# Shaping a minibinder against a SPOR domain-containing protein

A phenylalanine sits amid the largely hydrophobic helical site on this target, a SPOR domain-containing protein from Lewinellaceae. All structures and outcomes here come from computational prediction and scoring of the interface, not from measurement.

Target sequence: MMRILSVLFTWSLLSTCVSAQASVSVNVDPRVETLMDLFVRSNEATNKVSGWRVQILATTDRARLETVEADFKVNYPNIPVDWVHTKPYYKLRAGAFLTKQEAERLKFTLNRQFEGVYLVKDDVKKSELLRMY

Starting 94-residue minibinder: MSFEERLEKYFGIDYEEIERKVKEIFETKPPEEIMDAVFDLLEEAFKGKLLEKSKSLLKAVRESFRKSKHKPEELDAKLFVKMLINLFIEDAEQ

Each variant alters the template, the best binder so far, and is compared with it.

## F80V/L84W

Binder Phe80 rests on target Leu35 and Phe39, while Leu84 grazes Leu35. What does redistributing their bulk along helix 5 do?

The modelled interface holds level. In a shifted pose, Val80 keeps only Phe39 and Trp84 covers Leu35, perhaps compensating.

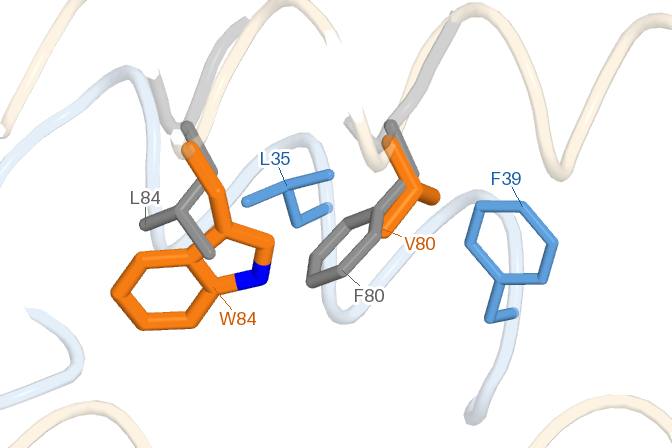
F80V/L84W beside target Leu35 and Phe39, with old side chains gray, new ones orange and target residues blue. Only one of the repeated predictions is pictured each time, with dashes for its possible hydrogen bonds; the description keeps to bonds found in a majority of the models.

## S64M/S68H

Binder Ser64, in helix 4, touches target Met36, while loop residue Ser68 has no steady partner. Do larger side chains matter?

By the score, hardly. Both replacements meet Met36, but binder Lys82 loses a hydrogen bond, possibly offsetting any gain.

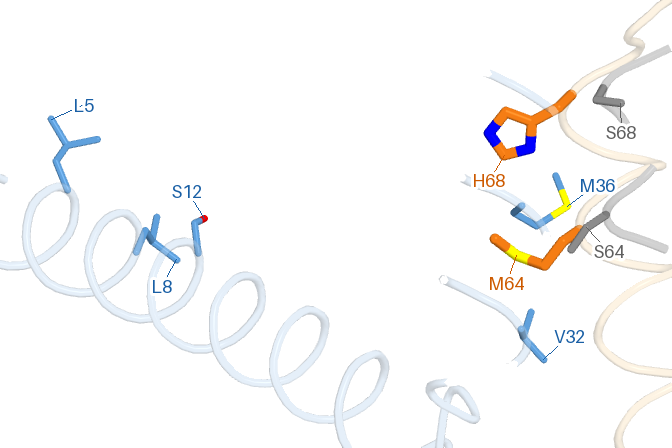
S64M/S68H near target Val32 and Met36.

## S68F/D91Y

What if aromatics replace the binder's free Ser68 and helix 5's Asp91, which forms a salt bridge with target Arg31?

The variant roughly ties with the template. Phe68 stays free and Tyr91 hydrogen-bonds to target Asp29. As the pose shifts, binder Glu90 takes over the bridge, which may cushion the change.

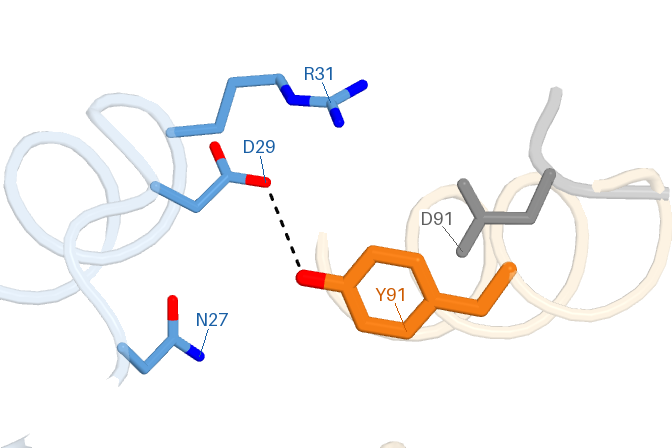
D91Y with target Asp29 and Arg31.

## K67F/L79F

Binder Lys67 lacks steady contacts, while helix 5's Leu79 nestles among target Leu38, Lys126, Leu129 and Leu130. How does phenylalanine fare at both?

The modelled interface deteriorates, and the binder cannot be placed reliably. A rigid ring may be too bulky at 79, though neither substitution is isolated.

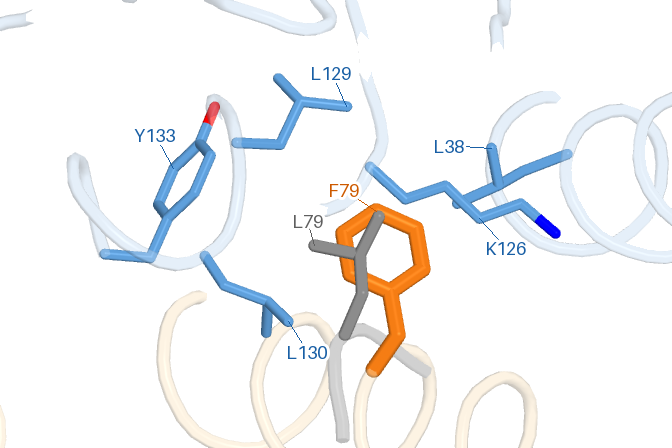
L79F among target Leu38, Lys126, Leu129 and Leu130.

## D76S/K82F

In binder helix 5, Asp76 touches target Phe39 and pairs with Lys126, while Lys82 lies against target Tyr133 and bonds to its backbone. What follows from removing both charges?

The modelled interface improves, making this the template. The pose shifts, and Ser76 hydrogen-bonds to Lys126 and the backbone of target Ser42 and Asn43, while Phe82 retains only the packing. Binder Lys71 and Glu73 bond to Asn43 through their backbones, and Glu73 pairs with Lys126. The small serine plausibly lets this loop approach.

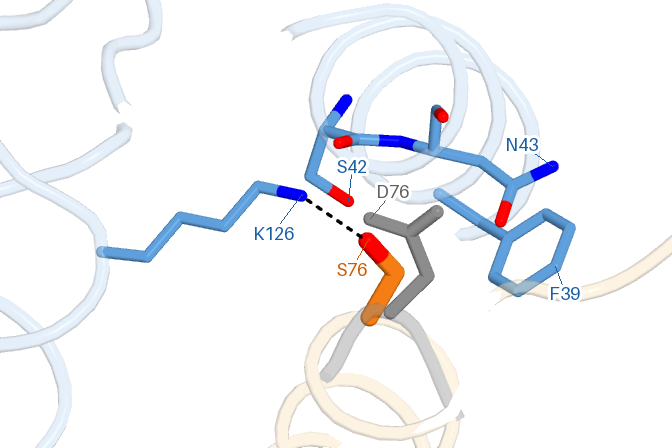
D76S with target Ser42, Asn43 and Lys126, the old binder laid onto the new pose.

## K53L/E73K/A77T/F80D

Binder Lys53 and Ala77 skim target Arg31 and Phe39 respectively, Glu73 holds Asn43 and Lys126, and Phe80 covers Leu35 and Phe39. What happens when all four change?

The result is far inferior by the score, with no dependable pose. Aspartate facing a hydrophobic patch and a charge reversal beside Lys126 are both likely costs.

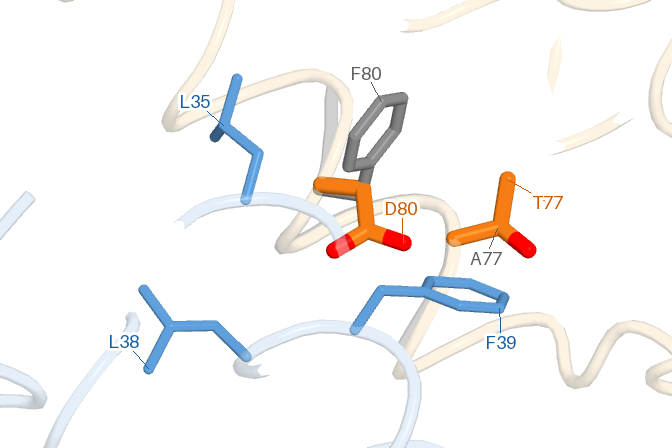
F80D/A77T near target Leu35 and Phe39, the variant laid onto the template's pose.

## H70F/Q94M

The binder's loop residue His70 touches target Phe39 and Val40, while terminal Gln94 is free. Do hydrophobic replacements make a difference?

The score barely moves. Phe70 adds target Met36 and Met94 stays free, while binder Phe80 loses Leu35, perhaps an even trade.

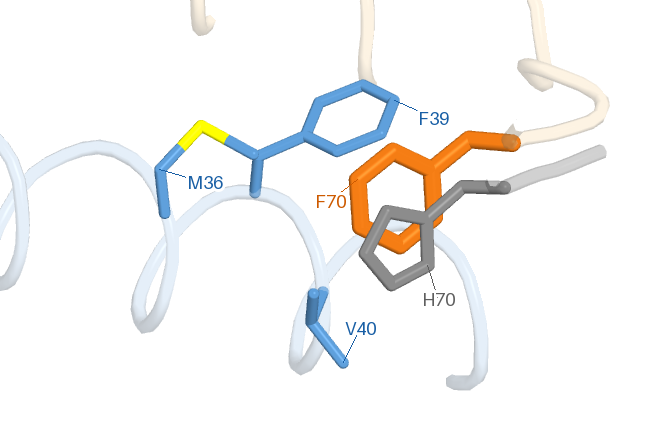
H70F beside target Met36, Phe39 and Val40.

## F65Y/P72Y

Binder Phe65, in helix 4, lies on target Met36 and Phe39, and loop residue Pro72 also meets Phe39. How do two tyrosines compare?

The modelled interface deteriorates sharply, leaving the pose uncertain. Burying a hydroxyl or crowding the loop could be responsible.

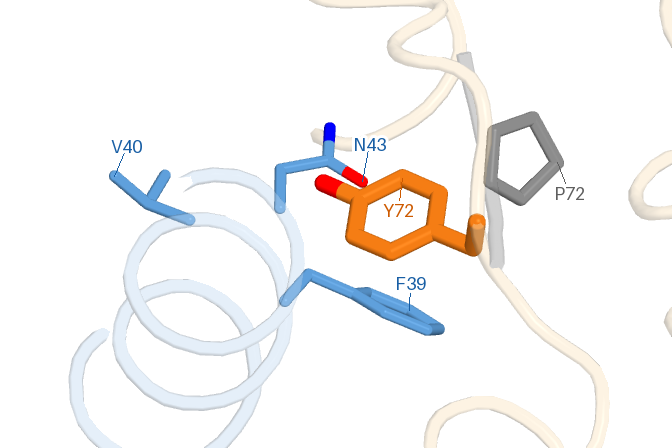
P72Y near target Phe39, Val40 and Asn43.

## F82K/M83W

In binder helix 5, Phe82 touches target Tyr133 and Met83 touches Leu38. What comes of restoring lysine beside a tryptophan?

This variant is far superior by the score and becomes the template. In a shifted pose, Trp83 spans target Leu38, Leu98 and Tyr133, hydrogen-bonding to the last, while Lys82 bonds to target Leu130's backbone. Binder Phe3 and Asn86 regain Tyr133. Either substitution could drive the gain.

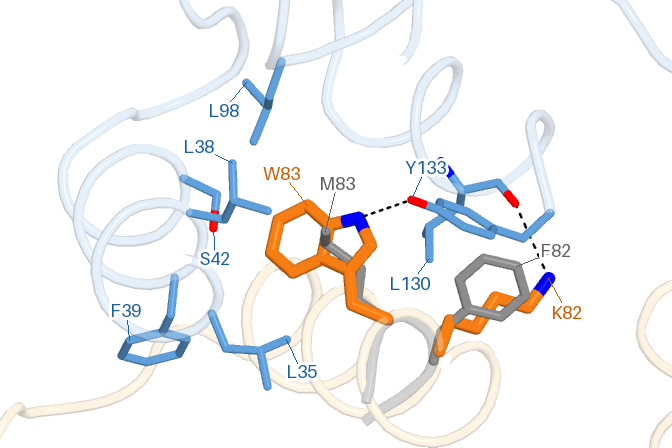
F82K/M83W with target Leu38, Leu98, Leu130 and Tyr133.

## F65S/A77V

Binder Phe65 covers target Met36 and Phe39, and Ala77 just reaches Phe39. What if one shrinks and the other grows?

The modelled interface is about as good. Ser65 keeps only Met36, but Val77 and binder Met35 now meet Phe39, apparently standing in for the ring.

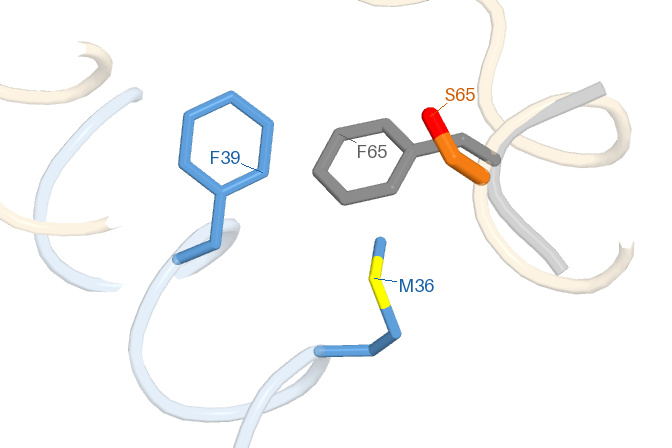
F65S beside target Met36 and Phe39.

## S76V/L84V/N86Y/L87M

Binder Ser76 bonds to target Ser42, Asn43 and Lys126. Further along, Leu84 grazes Leu35, Asn86 touches Tyr133, and Leu87 meets Arg31 and Leu35. How does helix 5 take these four substitutions?

It comes out inferior by the score. Val76 packs in place without serine's hydrogen bonds, a loss that probably outweighs Tyr86's new bond to target Arg105.

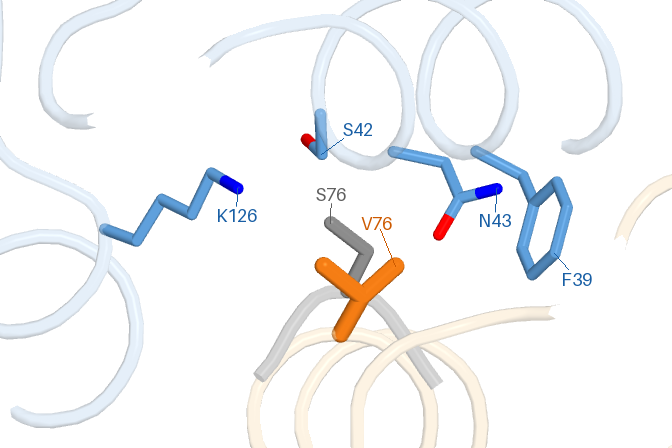
S76V among target Phe39, Ser42, Asn43 and Lys126.

## S68V/A77V/L79I/W83M

Binder Ser68 and Ala77 brush target Met36 and Phe39 respectively. Leu79 meets Lys126, Leu129 and Leu130, and Trp83 spans Leu38, Leu98 and Tyr133. What do three branched residues and a returning methionine bring?

The modelled interface improves, giving a new template. Val77 engages Phe39, Ile79 keeps leucine's partners, Met83 reaches target Leu35, Leu38 and Tyr133, and Val68 is free. Binder Leu75 gains Leu130. Better overall packing may explain this, and tryptophan is evidently dispensable here.

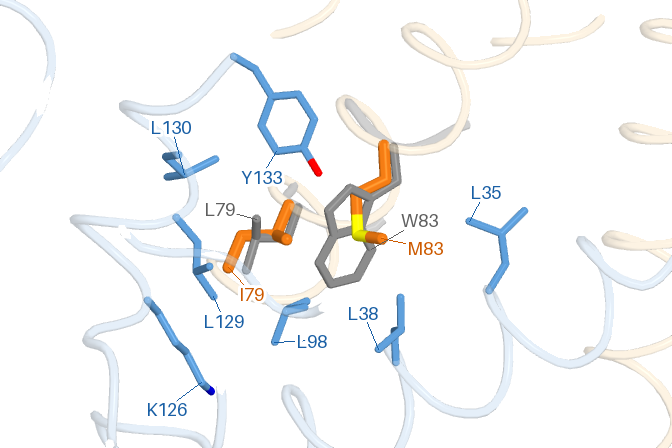
L79I/W83M with target Leu35, Leu38, Leu129, Leu130 and Tyr133.

## A60E/F80L/K82R/L87F

Binder Ala60 skims target Val32, Phe80 rests on Phe39, Lys82 holds Leu130 and Tyr133, and Leu87 meets Arg31 and Leu35. Where does replacing them lead?

By the score, to a far inferior design. Glu60 lies against Val32, Arg82 bonds to Tyr133's backbone instead of Leu130's, and Leu80 and Phe87 preserve their positions' partners. The contacts explain little, though charge against valine may be costly.

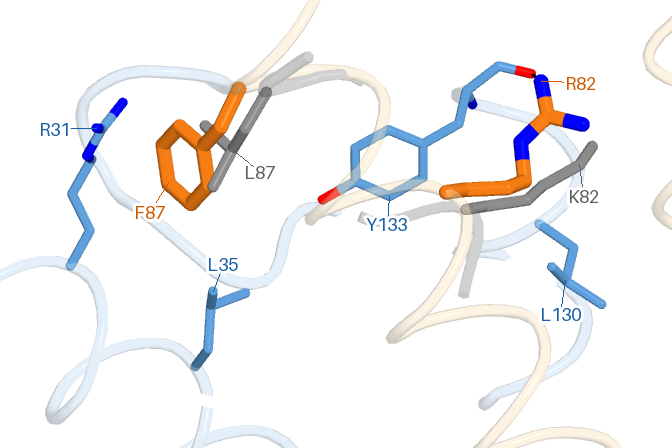
K82R/L87F near target Arg31, Leu35, Leu130 and Tyr133.

## V61A/P72V/E73L/K78G

Binder Val61 touches target Val32, Glu73 holds Asn43 and Lys126, Pro72 grazes Phe39 and Asn43, and Lys78 grazes Leu130. How does this less charged combination perform?

The modelled interface deteriorates greatly. Leu73 cannot form the salt bridge, Ala61 scarcely reaches Val32, and binder Ser76 loses its bond to Asn43. Glycine may also loosen helix 5.

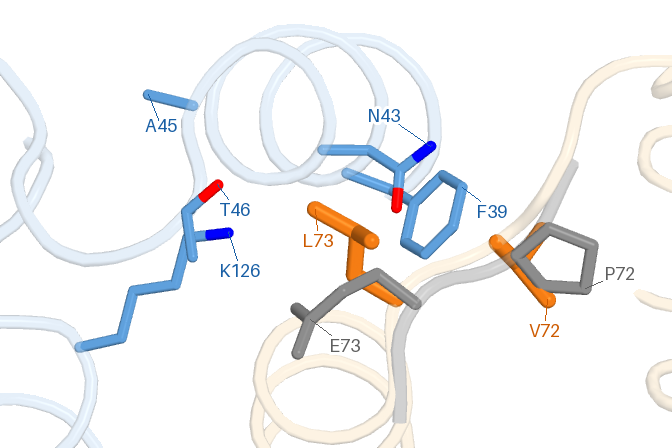
P72V/E73L near target Phe39, Asn43 and Lys126.

## V61A/M83A

Binder Val61 meets target Val32, and Met83 spans Leu35, Leu38 and Tyr133. What is the effect of alanine at both?

The variant is inferior by the score. Ala61 only brushes Val32 and Ala83 retains just Tyr133, probably leaving hydrophobic surface poorly covered.

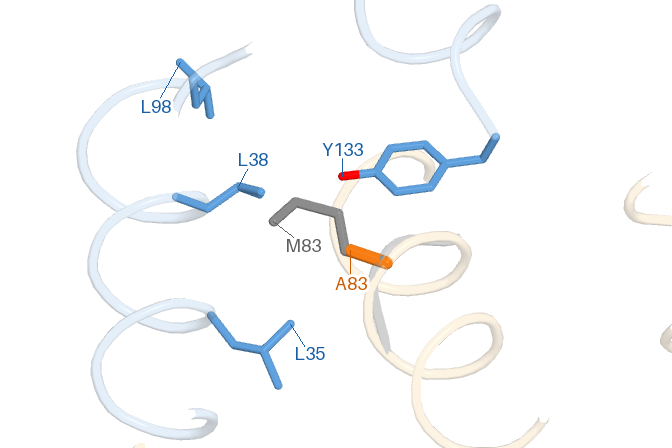
M83A with target Leu35, Leu38 and Tyr133.

## E73K/I79L

Binder Glu73 pairs with target Lys126, which Ile79 touches along with Leu129 and Leu130. What about reversing the charge and restoring leucine?

The modelled interface deteriorates. Lys73 bonds to the backbone of target Asn43 and Ala45, but both positions lose Lys126, suggesting that the new bonds cannot replace those contacts.

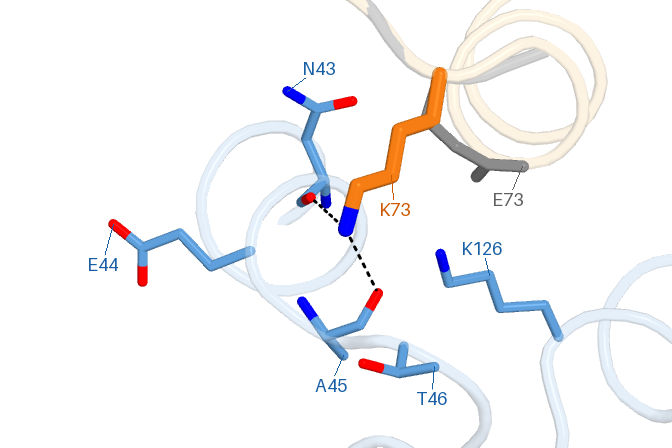
E73K near target Asn43, Ala45 and Lys126.

## What does this target want from a binder?

The best design carries S68V/D76S/A77V/L79I. It is far superior to the start by the score, and its interface is confidently predicted.

Final sequence: MSFEERLEKYFGIDYEEIERKVKEIFETKPPEEIMDAVFDLLEEAFKGKLLEKSKSLLKAVRESFRKVKHKPEELSVKIFVKMLINLFIEDAEQ

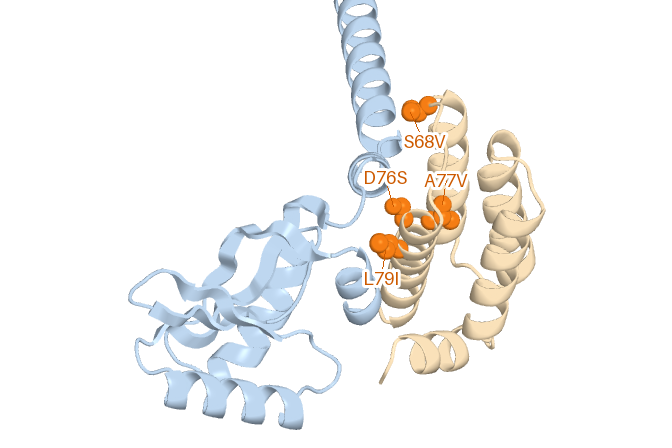
The final complex, with the target pale blue, the binder pale orange and side chains that differ from the start as orange spheres.

The predictions favor a hydrophobic face on binder helix 5: Val77 and Phe80 on target Phe39, aliphatic Ile79 against Lys126, Leu129 and Leu130, and a large nonpolar residue at 83 reaching Leu38 and Tyr133. From helix 4, Val61 and Phe65 cover target Val32, Met36 and Phe39.

They also favor polar anchors on the binder: Ser76 hydrogen-bonding to target Ser42, Asn43 and Lys126, acidic Glu73 opposite Lys126, and Lys82 at Leu130's backbone.

Because the substitutions come in groups, what to avoid is inferred: charge at binder positions 60 or 80, a ring at 79, tyrosines at 65 and 72, valine at 76, alanines at 61 and 83, and loss of the acid at 73.